Designing a nanobody against a dynein light chain

The target, a dynein light chain from Heterotrichida: MSGVKLLVVDMEEQVQQYAIQSVTNAFESNRSERDIAANIKRDFDQKYDKVWNVVVGRDFGSHVVYQTKQYIFLSYNENTYILIWKSN

The starting nanobody: QVQLVESGGGSVQPGGSLRLSCVVSGYTVSDASNGWFRQVPGKGLEWVSGISSGGGRKYYADSVKGRFTISQDNAKNTVYLQMNSLKPEDTAMYYCAAFGVGIGRILSRIYWGKGTQVTVSS

Modelled complex:
């Protein structure tokens, strides 16, 4: 069904489910990684309090400061990775 | 092995009701976050409703609030979606899904059912 996997989760369960919808739809719109990230960010900023950050890519490291329960790391089709978080 | 099997779909007139069931096996229903999604062919995936691990919190998309109720029966290892006041816009393939924190070996994986069709038309 959806190619999303949850890899590292510090996020409320309702928001996790919204992330699955947002990520799945962003990848299905056939856009660049930048456009995918922008779509996901727009979804989260519209649905929840601003400001969210999104990174999409095939191979990256990350070290970020985030608000508790506002961080999720996912993959799509096991080859592209998505980090979504809200800064302090 | 984890399996999710939906049933209860069908055709109904606007204003009618249906109850979807999702019988799960391979895990205890209360140990996962469980949810319902729907999709119309050629359209995006839409989250419909979710129930937290432990069963204490229930969530709904704005488009279904007041009309749909999610629940689970731990003794039957089953998740339900009661759908009332159905509209043509609710026509879709409905999928149950399991995921989230607390599922041992399946924490990083999302499990999906094969779907059950709901059709709302005159």
């Amino acid at each position: 069904m959806s190619g999303v996997k949850l890899l590292v989760v510090d996020m409320e369960e309702q928001v996790q489910q919204y992330a699955i919808q947002s990520v799945t739809n962003a990848f299905e719109s056939n856009r660049s990684e930048r456009d995918i990230a922008a779509n996901i960010k727009r979804d989260f900023d519209q649905k929840y309090d601003k400001v969210w950050n999104v990174v999409v890519g095939r191979d990256f490291g990350s070290h970020v400061v985030y608000q508790t329960k506002q961080y999720i790391f996912l993959s799509y089709n096991e080859n592209t990775y998505i980090l979504i978080w809200k800064s302090n | 092995q984890v399996q999710l099997v939906e049933s209860g779909g069908g055709s109904v007139q606007p204003g009618g009701s249906l109850r979807l069931s999702c019988v799960v096996s391979g895990y205890t229903v209360s140990d996962a976050s469980n949810g319902w999604f729907r999709q119309v062919p050629g359209k995006g995936l839409e989250w419909v409703s979710g129930i937290s691990s432990g069963g204490g919190r229930k969530y709904y998309a704005d488009s279904v609030k007041g009309r749909f109720t999610i629940s689970q029966d731990n003794a039957k290892n089953t998740v339900y979606l009661q759908m009332n006041s159905l509209k043509p816009e609710d026509t879709a393939m409905y999928y149950c899904a399991a995921f989230g924190v607390g599922i041992g070996r399946i924490l990083s994986r999302i499990y999906w059912g094969k779907g059950t069709q709901v059709t709302v038309s005159s």

Numbering runs sequentially along each chain, without an antibody scheme. The site combines the target's N-terminal segment, Met1 to Leu7, with a helix spanning Glu13 to Glu28. The binder's CDR3 loop lies along that segment's strand, while CDR1, CDR2 and framework residues Phe37, Leu45 and Trp47 face the helix. All structures and outcomes here are computed predictions, plausible but untested by experiment.

Q: What happens on changing binder isoleucine 106 to glycine and leucine 107 to glutamate, both in CDR3?

A: Predicted binding is improved. Neither original residue has a steady contact. Gly106 only grazes the target, but Glu107 rests against target Lys5 and Leu7 and forms a salt bridge with the lysine. Pairing opposite charges plausibly helps, although the mutations arrive together. Both are carried forward.

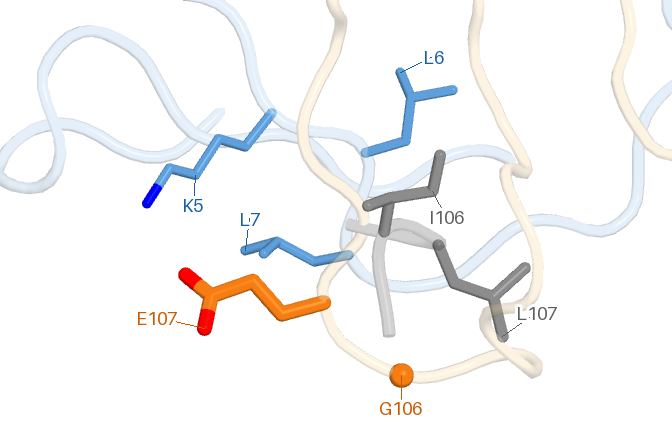
Isoleucine 106 to glycine and leucine 107 to glutamate by target Lys5, Leu6 and Leu7, with old side chains gray, new ones orange and the target blue. Throughout, dashed lines are the polar contacts of just the one model drawn; some don't hold up in repeat predictions, and the text doesn't count them.

Q: What about tyrosine 59 to glycine in CDR2, with serine 108 to tyrosine in CDR3?

A: This pair is predicted to be deleterious and is dropped. Gly59 gives up most of the contact with target Gln14. Tyr108 lies against target Leu6 and Val9, but loses serine's backbone-to-backbone hydrogen bond with Leu6, and the binder's Glu107 salt bridge disappears. The new packing apparently cannot repay these losses.

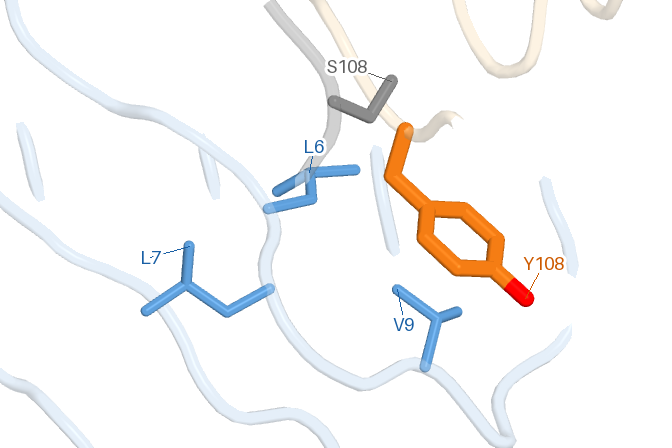
Serine 108 to tyrosine, beside target Leu6, Leu7 and Val9.

Q: Suppose we change serine 108 to arginine, along with glycine 35 to asparagine in CDR1?

A: Predicted binding is reduced, so neither is kept. Asn35 hydrogen bonds to target Gln17, while binder Trp47 loses its own bond to that residue. Arg108 contacts target Leu6 and bonds to the Leu7 backbone, but the backbone pairing with Leu6 is gone. New hydrogen bonds may simply displace better ones.

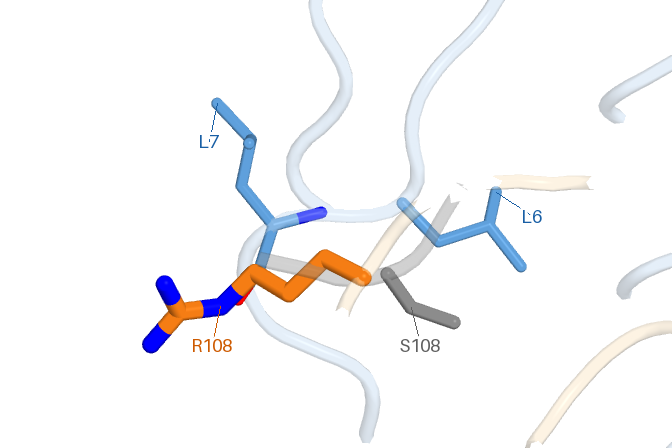
Serine 108 to arginine, with target Leu6 and Leu7.

Q: How do serine 53 to arginine in CDR2 and isoleucine 110 to valine in CDR3 fare?

A: They are predicted to stabilize the complex, giving a new best design so far. Arg53 keeps a bond from its backbone to target Glu13, though serine's side-chain bond is lost. The smaller Val110 leaves target Leu6, still touches Val4 and Ile20, and gains a backbone pairing with Val4. Binder Trp112 also bonds to the backbone of target Ser2, suggesting a closer fit along the strand.

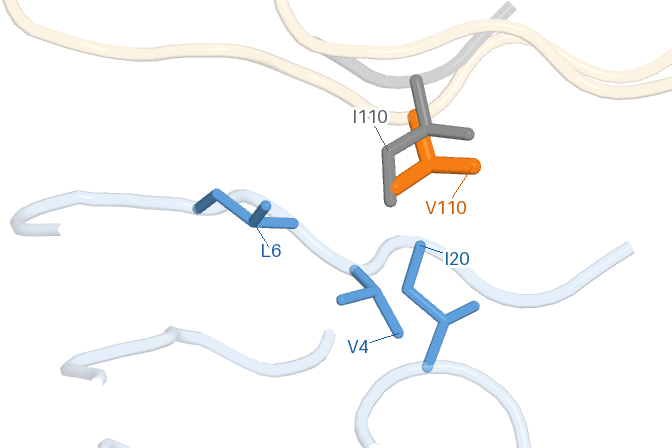
Isoleucine 110 to valine, among target Val4, Leu6 and Ile20.

Q: Within CDR3, what follows from phenylalanine 99 to serine and serine 108 to glutamine?

A: Predicted binding is essentially unchanged, and neither is adopted. Ser99 surrenders the ring's packing against target Leu6, Gln16, Gln17 and Ile20. Gln108 preserves the backbone pairing with target Leu6 and adds packing there. Either the ring matters less than its contacts suggest, or gains elsewhere compensate.

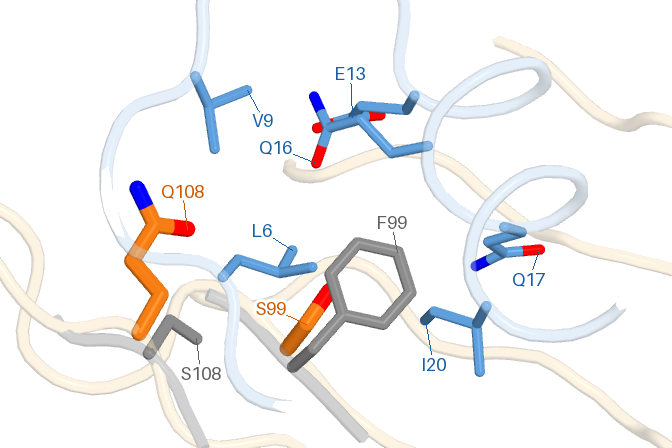
Phenylalanine 99 to serine and serine 108 to glutamine, near target Leu6, Gln16, Gln17 and Ile20.

Q: And phenylalanine 99 to tyrosine, together with arginine 53 to alanine?

A: These are predicted to destabilize the complex and are set aside. Tyr99 adds hydrogen bonds to target Gln17 and the Glu13 backbone, but leaves Gln16. Ala53 loses the bond to target Glu13, and binder Asn34 loses its backbone bond to target Gln17. Again, a new partner for that glutamine coincides with losing an old one.

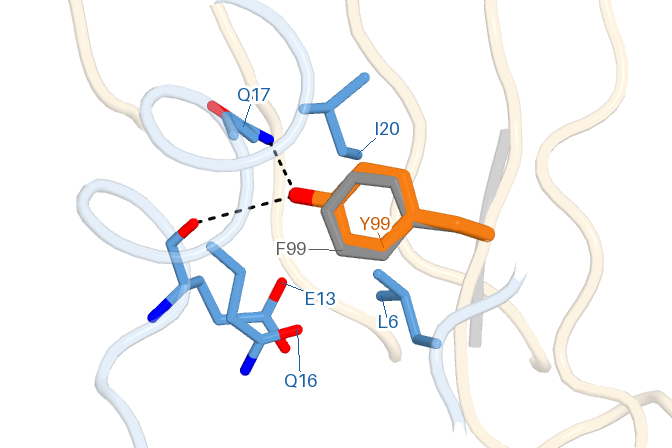
Phenylalanine 99 to tyrosine, near target Glu13, Gln16, Gln17 and Ile20.

Q: In CDR2, what comes of glycine 50 to tyrosine and tyrosine 59 to arginine?

A: Predicted binding is greatly reduced, and the design is discarded. Gly50 scarcely reaches the helix, whereas Tyr50 presses against target Glu13, Gln14 and Gln17. Arg59 maintains contact with target Gln14. However, binder Asn34 and Trp47 both lose their bonds to target Gln17, so the added ring may crowd the helix.

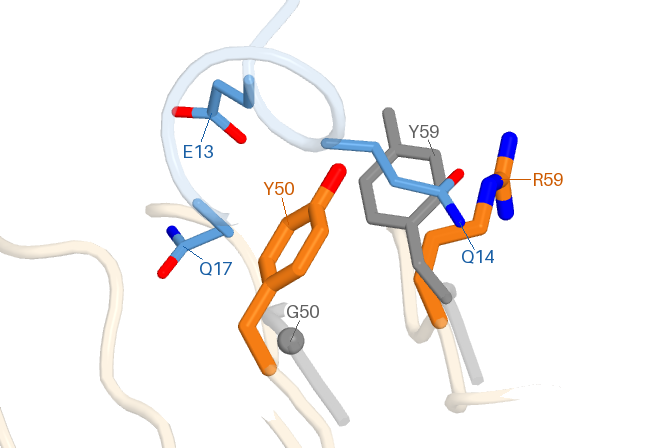
Glycine 50 to tyrosine and tyrosine 59 to arginine, facing target Glu13, Gln14 and Gln17.

Q: What if we take glycine 50 to glutamine and tyrosine 59 to glutamine?

A: The effect is predicted to be strongly deleterious, and neither stays. The original residues sit by target Gln17 and Gln14, respectively, but this design cannot be placed reliably on the target, so no new contacts can explain the result.

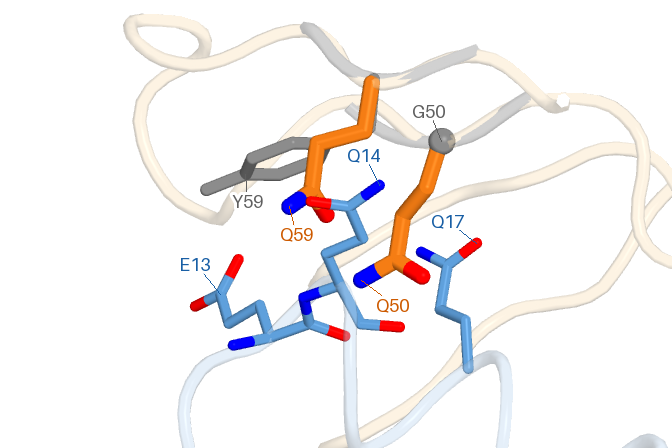
Glycine 50 to glutamine and tyrosine 59 to glutamine, overlaid on the earlier pose by target Glu13, Gln14 and Gln17.

Q: How about glycine 50 to aspartate with serine 52 to threonine, also in CDR2?

A: Predicted binding falls sharply, and both are rejected. The original residues only brush target Gln17 and Glu13, and the new arrangement is too uncertain to interpret. Binder Tyr59 is intact this time, which strengthens the suspicion that position 50 has little room for a side chain.

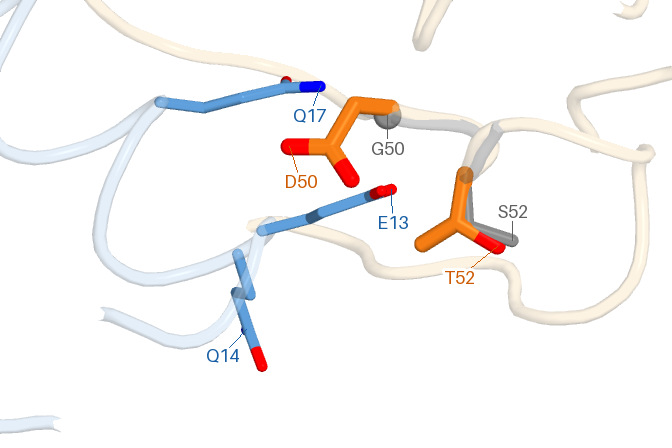
Glycine 50 to aspartate and serine 52 to threonine, overlaid on the earlier pose by target Glu13, Gln14 and Gln17.

Q: What do serine 52 to phenylalanine and tyrosine 59 to phenylalanine do?

A: They are predicted to destabilize the complex severely and are not retained. Phe52 settles against target Glu13, and Phe59 still meets target Gln14. Yet the backbones of binder Arg53 and Asn34 lose their bonds to the helix. Bulk at 52 may push the loops away, though the missing hydroxyl at 59 could also matter.

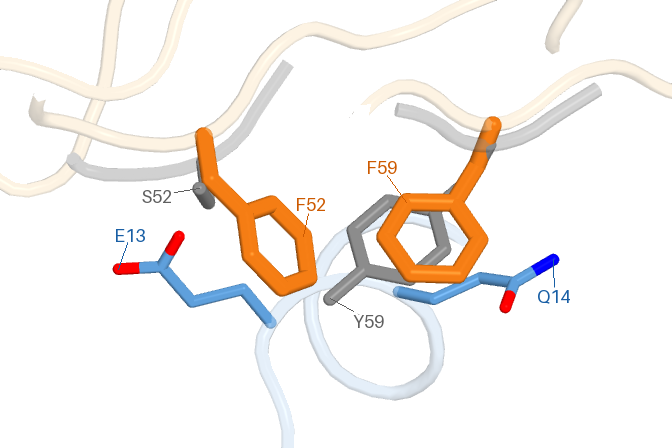
Serine 52 to phenylalanine and tyrosine 59 to phenylalanine, beside target Glu13 and Gln14.

Q: Where do glycine 35 to serine and arginine 53 to leucine lead?

A: Predicted binding is reduced, so the best design so far stands. Ser35, like glycine, hardly touches target Gln17, and Leu53 keeps the backbone bond to target Glu13. Binder Asn34 loses its bond to the helix, and binder Trp47 its packing against target Gln21. Crowding at 35 or losing a positive charge near the glutamate could be responsible.

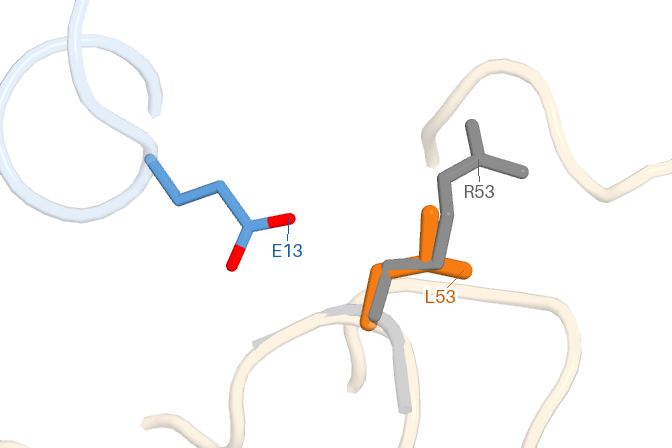
Arginine 53 to leucine, next to target Glu13.

Q: What would you expect from serine 33 to proline in CDR1, with tyrosine 59 to leucine?

A: The pair is predicted to be highly deleterious and is left behind. Pro33 touches target Glu13 but cannot donate the hydrogen bond that serine does. Leu59 still contacts target Gln14, while binder Asn34 loses its bond to target Gln17, and packing against target Gln21 is lost. Proline may distort CDR1, but its effect is not isolated.

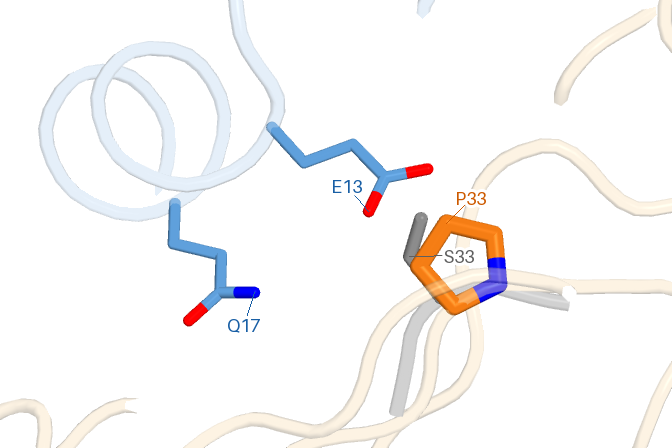
Serine 33 to proline, with target Glu13 and Gln17.

Q: Suppose we change arginine 53 to tyrosine and return glycine 106 to isoleucine?

A: The result is predicted to be neutral, so Arg53 and Gly106 remain. Tyr53 makes the same backbone bond to target Glu13, suggesting that a positive charge is not essential there. Ile106 has no steady contact, where glycine skims target Leu6 and Leu7. This hints that binder Glu107 supplies the earlier gain.

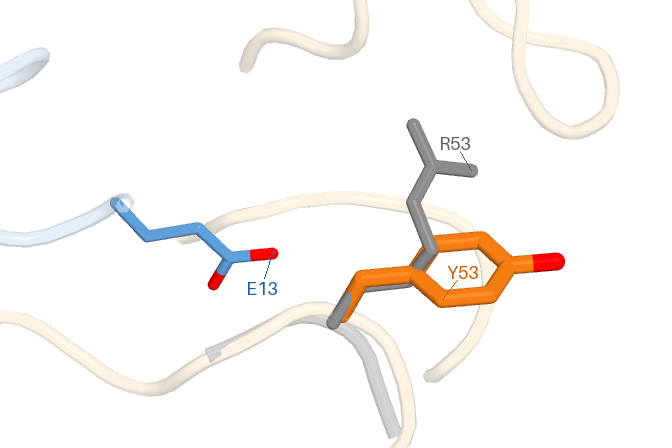
Arginine 53 to tyrosine, next to target Glu13.

Q: How does phenylalanine 99 to serine behave alongside isoleucine 51 to threonine in CDR2?

A: Predicted binding stays about the same, and neither is taken up. Both residues at 51 only graze target Glu13 and Gln17. Ser99 again sheds the ring's packing, and binder Val110 loses its backbone pairing, while binder Ser33 switches its hydrogen bond from target Glu13 to Gln17. The contacts do not clearly explain why the losses cost so little.

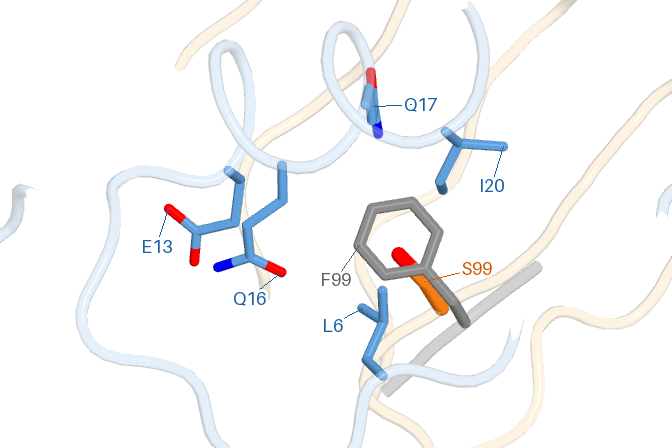
Phenylalanine 99 to serine, near target Leu6, Gln16, Gln17 and Ile20.

Q: What about asparagine 34 to phenylalanine in CDR1, with serine 108 to threonine?

A: This pair is predicted to be beneficial, and both join the best design so far. Phe34 retains the backbone bond to target Gln17, and Thr108 the pairing with target Leu6. Binder Ile103 now reaches target Lys5, while binder Phe37 shifts from target Ile20 and Gln21 to Gln17. Threonine's branched side chain favors strand geometry, which may help, but the contacts single out neither mutation.

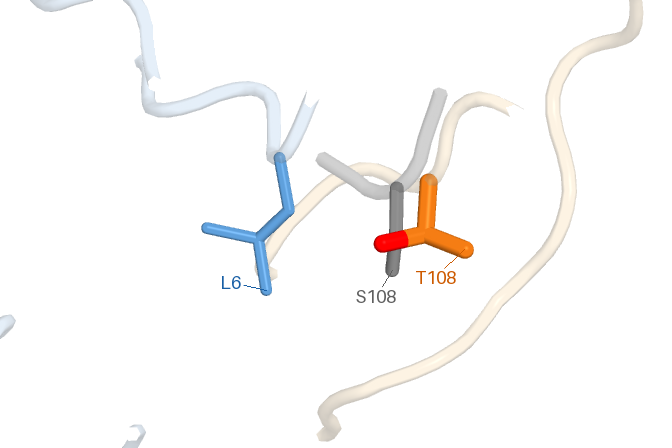
Serine 108 to threonine, beside target Leu6.

Q: In CDR3, what follows from arginine 109 to isoleucine and valine 110 to leucine?

A: Predicted binding is greatly reduced, and neither is kept. Arg109 lies against target Lys5, despite their like charges, and forms a salt bridge with target Glu78. Ile109 makes no steady contact. Leu110 still touches target Val4 and Ile20 but loses the backbone pairing with Val4. Together these losses probably loosen CDR3's hold on the strand.

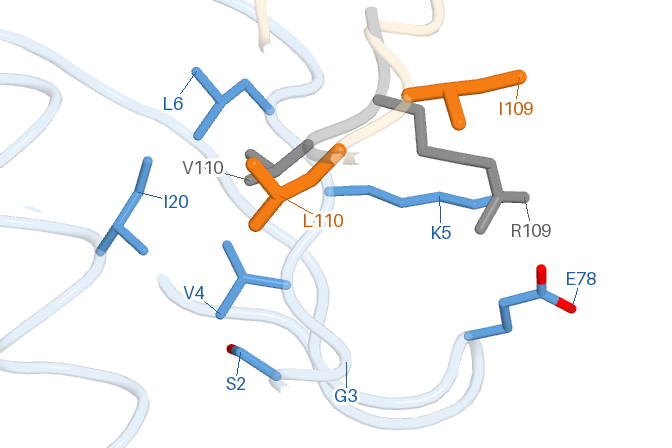
Arginine 109 to isoleucine and valine 110 to leucine, among target Val4, Lys5, Ile20 and Glu78.

The best design overall carries Phe34, Arg53, Gly106, Glu107, Thr108 and Val110. Its predicted binding is much improved over the start, and its interface is modelled with confidence.

Its sequence: QVQLVESGGGSVQPGGSLRLSCVVSGYTVSDASFGWFRQVPGKGLEWVSGISRGGGRKYYADSVKGRFTISQDNAKNTVYLQMNSLKPEDTAMYYCAAFGVGIGRGETRVYWGKGTQVTVSS

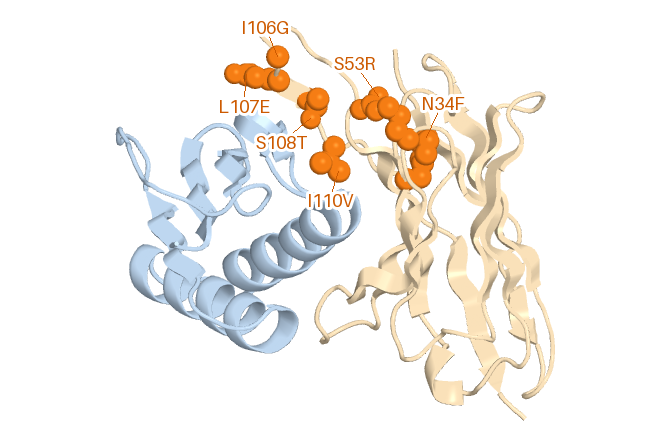
The whole final complex, with the target pale blue, the binder pale orange and side chains that differ from the start as orange spheres.

Along the target's strand, the predictions favor backbone pairing from binder positions 108 and 110 to target Leu6 and Val4. Threonine and valine suit these positions, whereas designs with tyrosine or arginine at 108, or leucine at 110, lose a pairing. They also favor binder Arg109 opposite target Glu78, and binder Glu107 against target Leu7, although its early salt bridge is absent from the final model.

Along the helix, the favored design bonds to target Glu13 through the backbone at 53, and to target Gln17 through binder Trp47 and the backbone at 34. Binder Leu45, Tyr95 and Trp112, never varied, supply hydrophobic packing around target Met1, Ile20 and Thr24, while binder Phe99 appears replaceable by serine. The predictions favor keeping binder Ser33, Gly35, Gly50 and Ser52 small and retaining Tyr59, though all this evidence comes from paired mutations. Above all, they argue against adding bulk or new hydrogen bonds beside the helix at the expense of the bonds already there.